Mutating a minibinder against a bacterial ABM domain protein

The target is a bacterial ABM domain-containing protein, and the starting design is a 72-residue minibinder. Every structure and outcome here is computed, so better and worse refer to predictions and never to measured affinities.

Target sequence: MGWIEAVHLRAYSRLERDEAVSAFHQLTAPDHEKDLGGIELFRDIALDNDLCVCIHWRGEAPRRGKSNLGLQLAAAFSEFGQINYSVWTREGRVASKARSTHGKGAI

Starting binder: QKANIKFKDPGIFAKSIQRRLKRNSGEPQLKRIFILAQIVFGIETEEEFKEFIKQILSAKDAEEIKKLLKKQ

Computed backbone of the complex, before any changes:
Amino acid sequence: MGWIEAVHLRAYSRLERDEAVSAFHQLTAPDHEKDLGGIELFRDIALDNDLCVCIHWRGEAPRRGKSNLGLQLAAAFSEFGQINYSVWTREGRVASKARSTHGKGAI
Amino acid sequence: QKANIKFKDPGIFAKSIQRRLKRNSGEPQLKRIFILAQIVFGIETEEEFKEFIKQILSAKDAEEIKKLLKKQ
């Protein structure tokens, strides 16, 4: 079972939005985070200046919530705008019937 | 405590810091910049931060800042 950290950024302007995207492309995952599944960047389809850095973790969510990695990402990306930072664990799942091209790991 | 994030080229952050320092930097701004410098540039002490600030303020662009910080 895994858990997710969402670092939502509302950039101050299009300039800061573009700078945040560029900074994300320069990011490298820490070498010693064995439970880290990945870090992704999403852009809101409707709100051009809204981004979300999504951290995927394997294992159980910590009781305190926020990871050191997530806190550092939130602090760094707060340079570009307002941060809303939240931590999520799965409460349930409804399986999809769609086939995955990468095999059964996603289903 | 410290899985440090790493940016292959932290130039964007250096450029942003330079803009803030040139505009005006009071004590609260310097504290925020110190935290950012610790996270992005690996600055650990106040003496390192003072040198970092001098390098940032003397640089012409982000590439010069990057070169100066590598000599640290």

The binder lays its N-terminal loop along target residues Gln26 to Thr28, with backbone hydrogen bonds from Lys6 and Lys8. Binder Ile5, Phe7 and Phe13 cover a largely nonpolar patch made of the target's Ala23, Leu27, Leu69, Leu73, Ala76, Phe77 and Phe80. From the binder's first helix, Arg19 and Arg20 form salt bridges with target Glu19 and Glu79, while the second helix contributes Leu36. Each round mutates the best design so far, called the template, and is compared with it.

Round 1 combines I5T and I39F. Binder Ile5 rests against target Leu27, Leu69, Gln72 and Leu73, and its backbone hydrogen-bonds to Gln72. Ile39, on the second helix, only grazes target Gln72, Ala75 and Ala76. Predicted affinity decreases sharply, and the variant has no reliable binding pose. Threonine may be too small and polar for the leucine patch, or phenylalanine too bulky at 39, but the two effects cannot be separated.

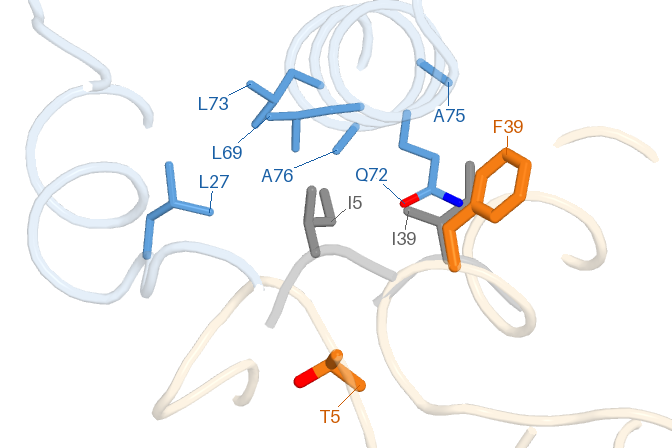
I5T and I39F laid onto the template's pose near target Leu27, Leu69, Gln72 and Leu73, with old side chains in gray, new ones in orange and target residues in blue. These views use one predicted model apiece and draw its polar contacts as dashes; a bond that most other predictions lack is treated as absent in the text.

Round 2 tries I12V in the first helix, where binder Ile12 touches target Glu19, Ser22 and Phe80. Predicted affinity increases, and this variant becomes the template. Val12 keeps Glu19, gives up Ser22 and Phe80, and reaches Ala23. Valine has the same branching with one carbon fewer, which may let the helix settle more comfortably against the target.

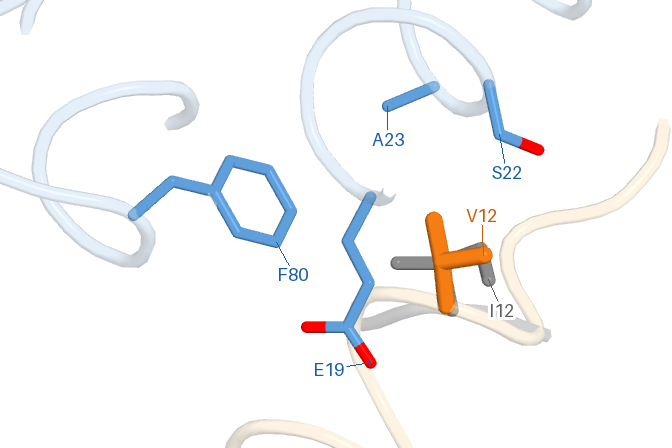
I12V with target Glu19, Ser22, Ala23 and Phe80.

Round 3 makes D9N. In the template's loop, Asp9 lies against target Gln26 and hydrogen-bonds to it through the backbone. Predicted affinity is essentially unchanged, so Asp9 stays. Asparagine makes the same contacts, suggesting that they do not need the negative charge.

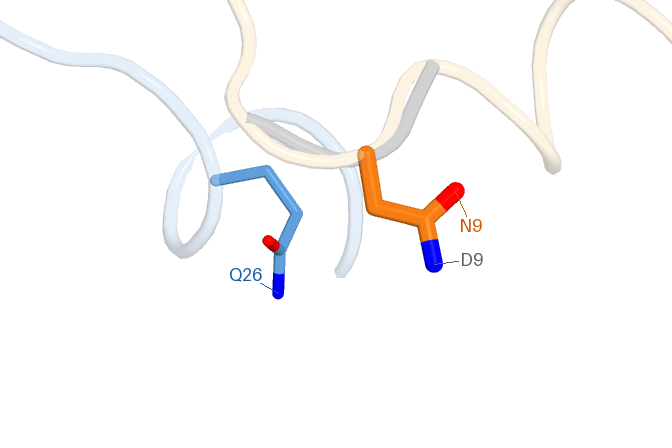
D9N beside target Gln26.

In round 4 the mutation is L36F, at a second-helix leucine that sits against target Ala76 and Glu79. The result is a large decrease in predicted affinity, with no dependable model of the complex. A rigid aromatic ring probably needs more room than there is between these two helices.

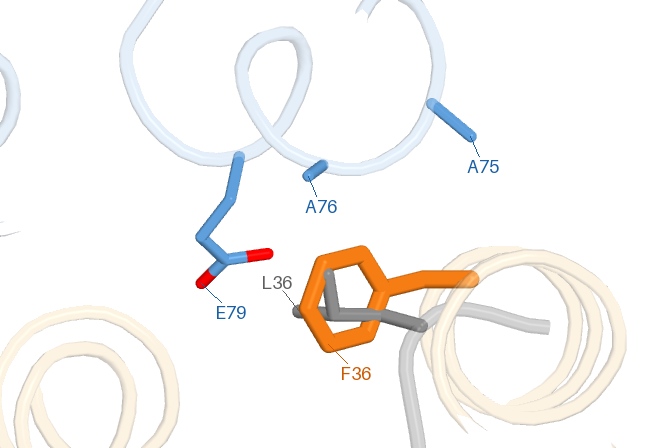
L36F with target Ala75, Ala76 and Glu79.

Round 5 pairs F7L with R20Y. Binder Phe7 nestles among target Ala23, Gln26, Leu27, Ala76 and Phe77, and Arg20 forms its salt bridge with Glu79. Predicted affinity decreases steeply, and the binder's placement becomes uncertain. Leucine may underfill the space the ring occupied, and tyrosine cannot form a salt bridge with glutamate. Either change could be responsible.

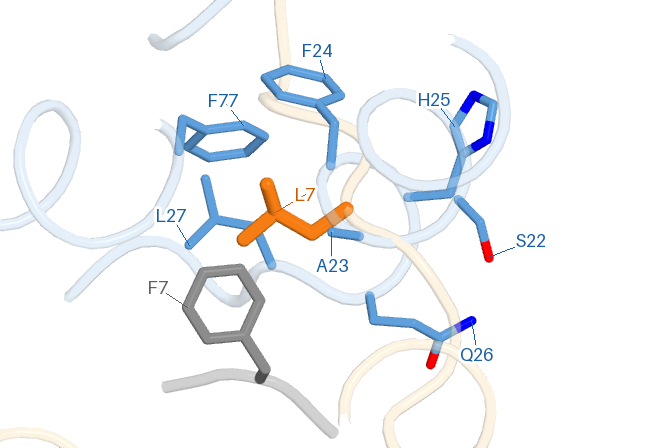
F7L laid onto the template's pose, with target Ser22 through Leu27 and Phe77.

Round 6 brings K8Q and R19F. Binder Lys8 pairs backbone to backbone with target Gln26, while Arg19 touches target Leu15 and forms salt bridges with Glu16 and Glu19. Predicted affinity decreases greatly, and no convincing pose emerges. Glutamine could in principle keep the backbone bond, whereas phenylalanine offers no charge to the two glutamates. That makes R19F the likelier cause, though it is not tested alone.

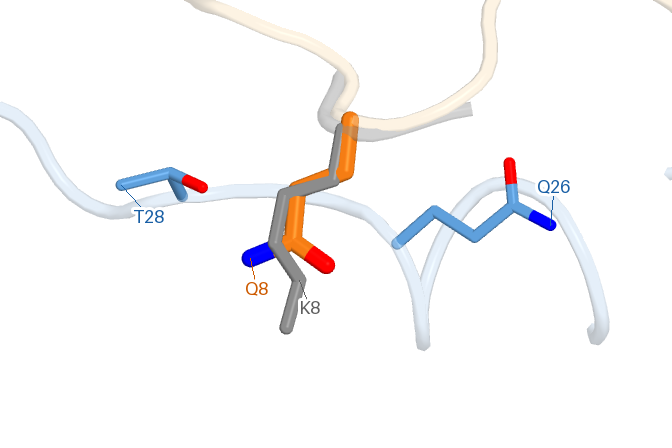
K8Q with target Gln26 and Thr28.

Round 7 tests K2N near the binder's N-terminus, where the backbone of Lys2 hydrogen-bonds to target Asn68 and Gln72. Predicted affinity holds steady, and the template is kept. Asn2 has no lasting contact with the target, but binder Asn4 now leans on Gln72. This end of the chain seems able to rearrange at little cost.

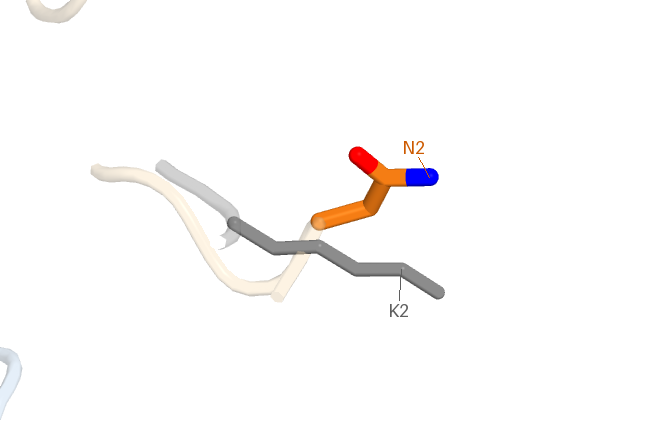
K2N, with no target residue near enough to be drawn.

Round 8 introduces I39S by itself. In this template, binder Ile39 rests on target Gln72. Predicted affinity decreases by a wide margin. Ser39 loses that contact and merely brushes Ala75. The penalty is large for such a modest contact, so isoleucine may also support the binder's own packing in a way that a small polar residue cannot.

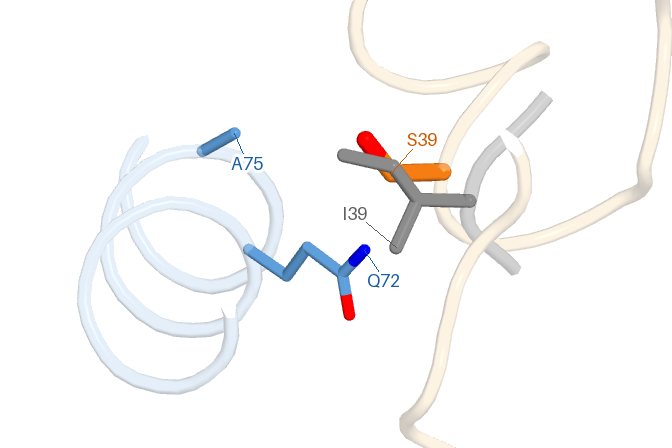
I39S with target Gln72 and Ala75.

Round 9 is S16A, at a first-helix serine that touches and hydrogen-bonds to target Glu79. There is no real change in predicted affinity, and Ser16 remains. Ala16 lies against Glu79 and Phe80 without the hydrogen bond, and binder Phe13 loses its contact with Glu79. The hydroxyl appears dispensable, perhaps because the new nonpolar contact makes up for it.

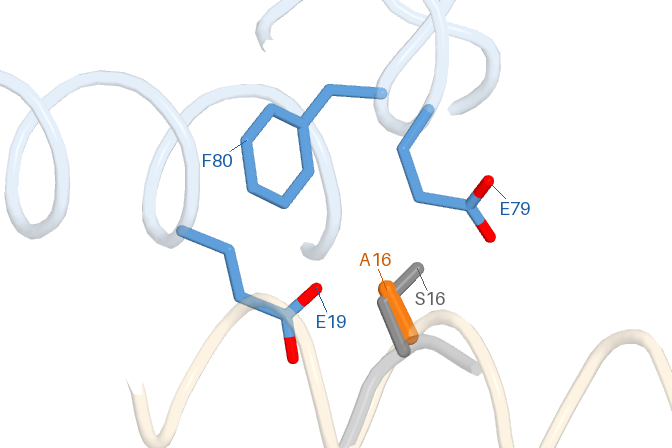
S16A with target Glu19, Glu79 and Phe80.

Round 10 makes R32K in the second helix, where binder Arg32 just skims target Ser78. Predicted affinity stays about level, and arginine is retained. Lys32 makes no persistent target contact, but with so little interaction to begin with, there is presumably little to lose.

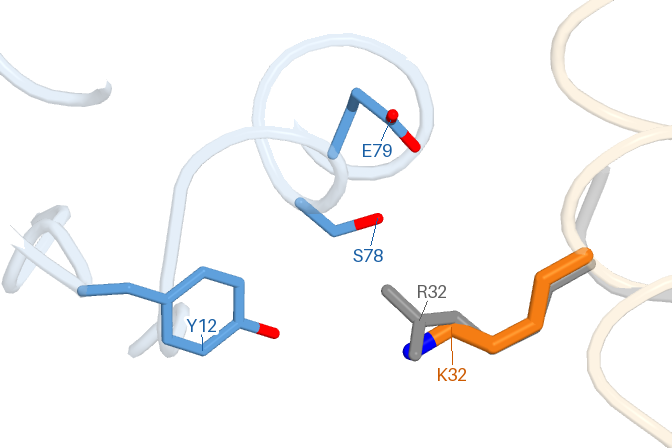
R32K with target Tyr12, Ser78 and Glu79.

Round 11 tries R20H, replacing the first-helix arginine that forms a salt bridge with target Glu79. Predicted affinity increases, and the mutation joins the template. His20 rests against Glu79 and hydrogen-bonds to it, and binder Arg32 now supplies the salt bridge. The shorter histidine plausibly makes room for Arg32, so the glutamate gains a partner while keeping a counter-charge.

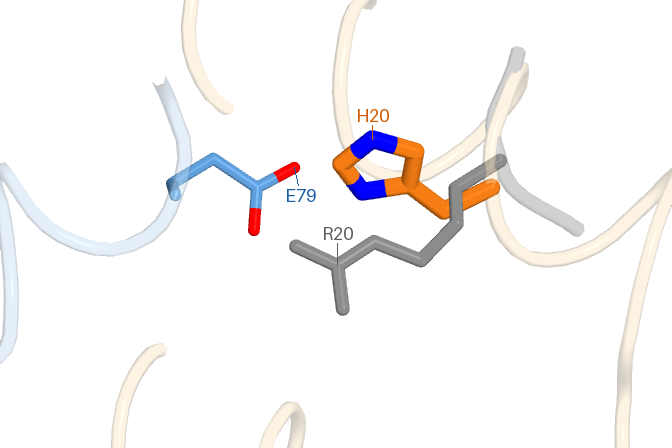
R20H beside target Glu79.

Round 12 applies D9N to the new template, in which Asp9 still has its contact and backbone hydrogen bond with target Gln26. Predicted affinity barely moves, and the mutation is not adopted. Asn9 reproduces both interactions, as one might expect of a side chain so similar in shape.

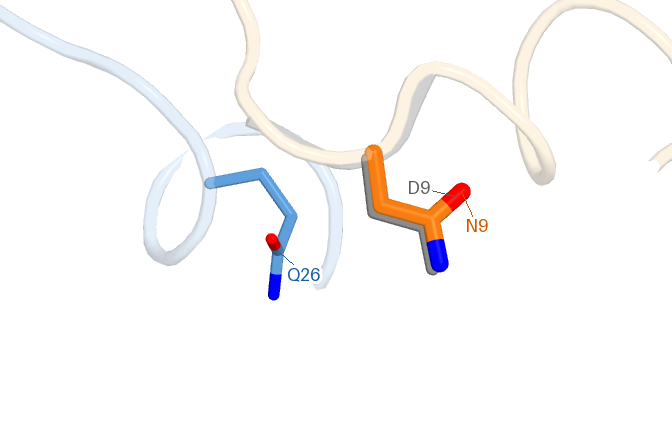
D9N with target Gln26.

Round 13 returns to R32K, with binder Arg32 now in a salt bridge to target Glu79. Predicted affinity decreases, so Arg32 stays. Lys32 loses the bridge and only lightly touches target Tyr12 and Ser78. Lysine carries the same charge but probably lacks the reach and hydrogen-bonding geometry of arginine's guanidinium group. A swap that was neutral in round 10 has a cost once the residue has a partner.

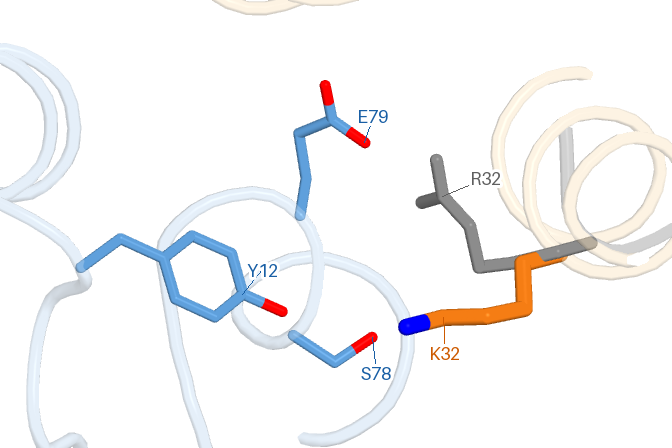
R32K with target Tyr12, Ser78 and Glu79.

Round 14 combines L36I and S58A. Binder Leu36 touches target Ala76 and Glu79, while Ser58, on the third helix, has no regular contact with the target. Predicted affinity increases, and both mutations are carried forward. Ile36 keeps only Glu79, Ala58 stays clear of the interface, and binder Ser16 gains a contact with target Phe80. Isoleucine may adjust how the helices sit, or alanine may stabilize its own helix, but the contacts do not settle which helps.

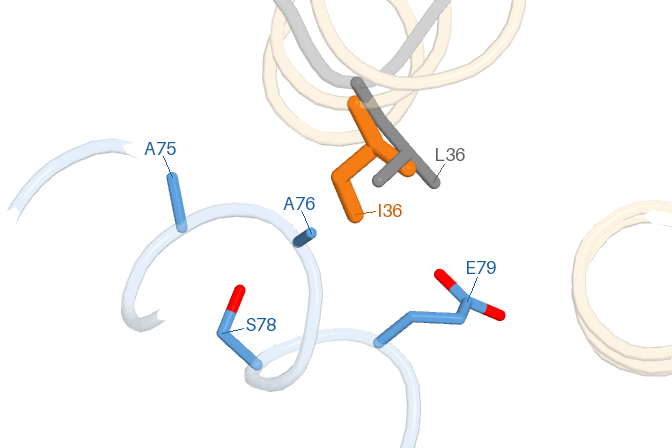
L36I with target Ala75, Ala76, Ser78 and Glu79.

Round 15 revisits D9N, with binder Asp9 still lying against target Gln26 and bonded to it through the backbone. Predicted affinity is much the same, and the template stands. Asn9 again preserves the contacts, which suggests that the indifference to charge here holds across templates.

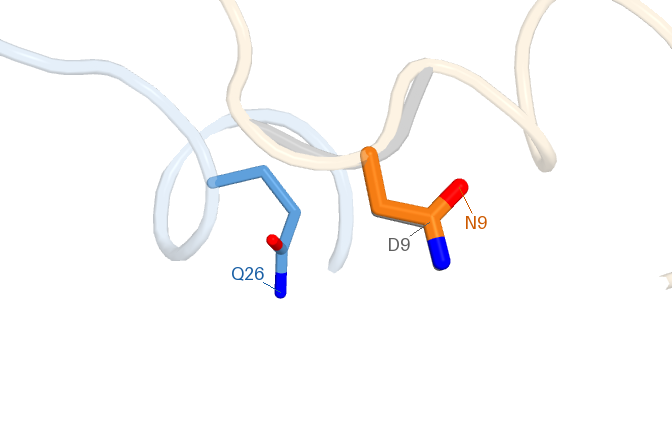
D9N next to target Gln26.

Round 16 tests I17N in the first helix. Binder Ile17 presses against target Glu79 and has a backbone hydrogen bond to it. Predicted affinity decreases strongly. Asn17 keeps the backbone bond and adds another hydrogen bond to Glu79, but loses the packing. The extra bond apparently cannot replace a branched nonpolar side chain, which may also help hold the binder's helices together.

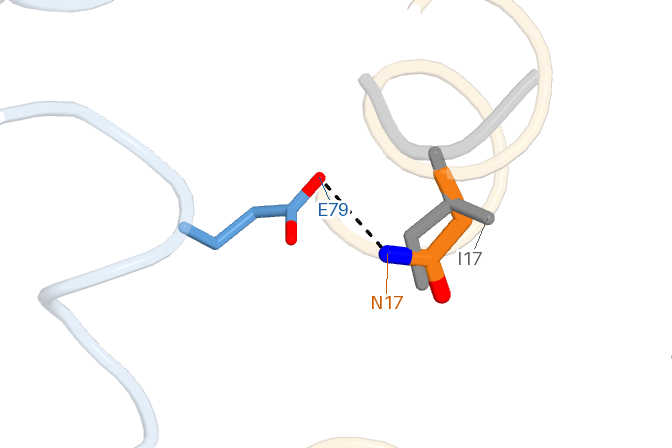
I17N beside target Glu79.

Round 17 makes I5L and I17Y together. Binder Ile5 touches target Gln72 and Leu73, Ile17 touches Glu79, and their backbones hydrogen-bond to Gln72 and Glu79 respectively. A large decrease in predicted affinity follows, and the complex cannot be modelled with confidence. Leucine branches differently from isoleucine and tyrosine is much larger, so either could spoil a close fit.

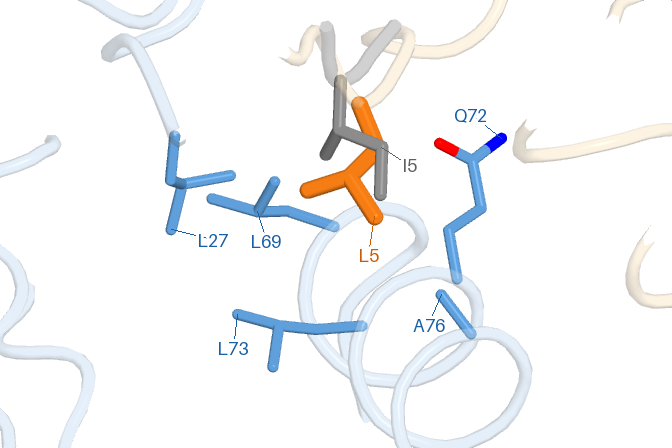
I5L laid onto the template's pose, with target Leu27, Leu69, Gln72, Leu73 and Ala76.

The best design is the template from round 14, carrying I12V, R20H, L36I and S58A. Its predicted affinity is far higher than that of the starting design, and its interface is modelled with confidence.

Final binder: QKANIKFKDPGVFAKSIQRHLKRNSGEPQLKRIFIIAQIVFGIETEEEFKEFIKQILAAKDAEEIKKLLKKQ

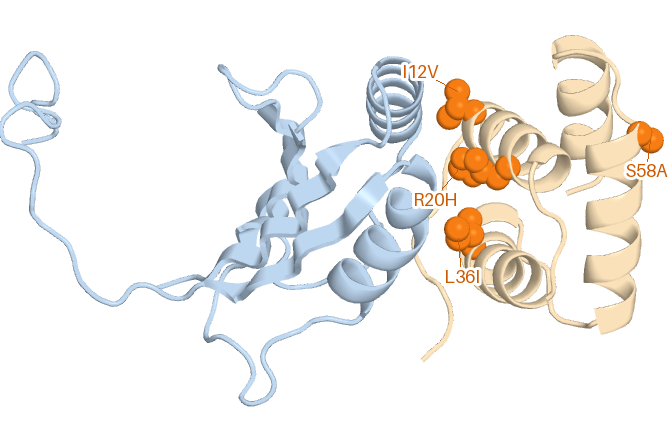
The whole final complex, with the target in pale blue, the binder in pale orange and the side chains that differ from the start as orange spheres.

For this target, the predictions favor a loop that pairs its backbone with target Gln26 and Thr28, next to nonpolar side chains covering the patch around Ala23, Leu73, Ala76, Phe77 and Phe80. Binder Ile5, Phe7 and Phe13 provide that cover, although 5 and 7 are changed only in double mutants and 13 is untested. Valine is preferred to isoleucine at binder position 12, and mid-sized aliphatic residues suit 17, 36 and 39.

At the acidic edge of the site, the predictions favor surrounding target Glu79 with binder His20 and Arg32, with a small serine or alanine at 16. Binder Arg19 pairs with target Glu16 and Glu19 and looks worth keeping. Binder positions 2 and 9 tolerate asparagine. The changes to avoid are phenylalanine at 36, polar replacements such as asparagine at 17 and serine at 39, and lysine at 32 once arginine there has engaged Glu79.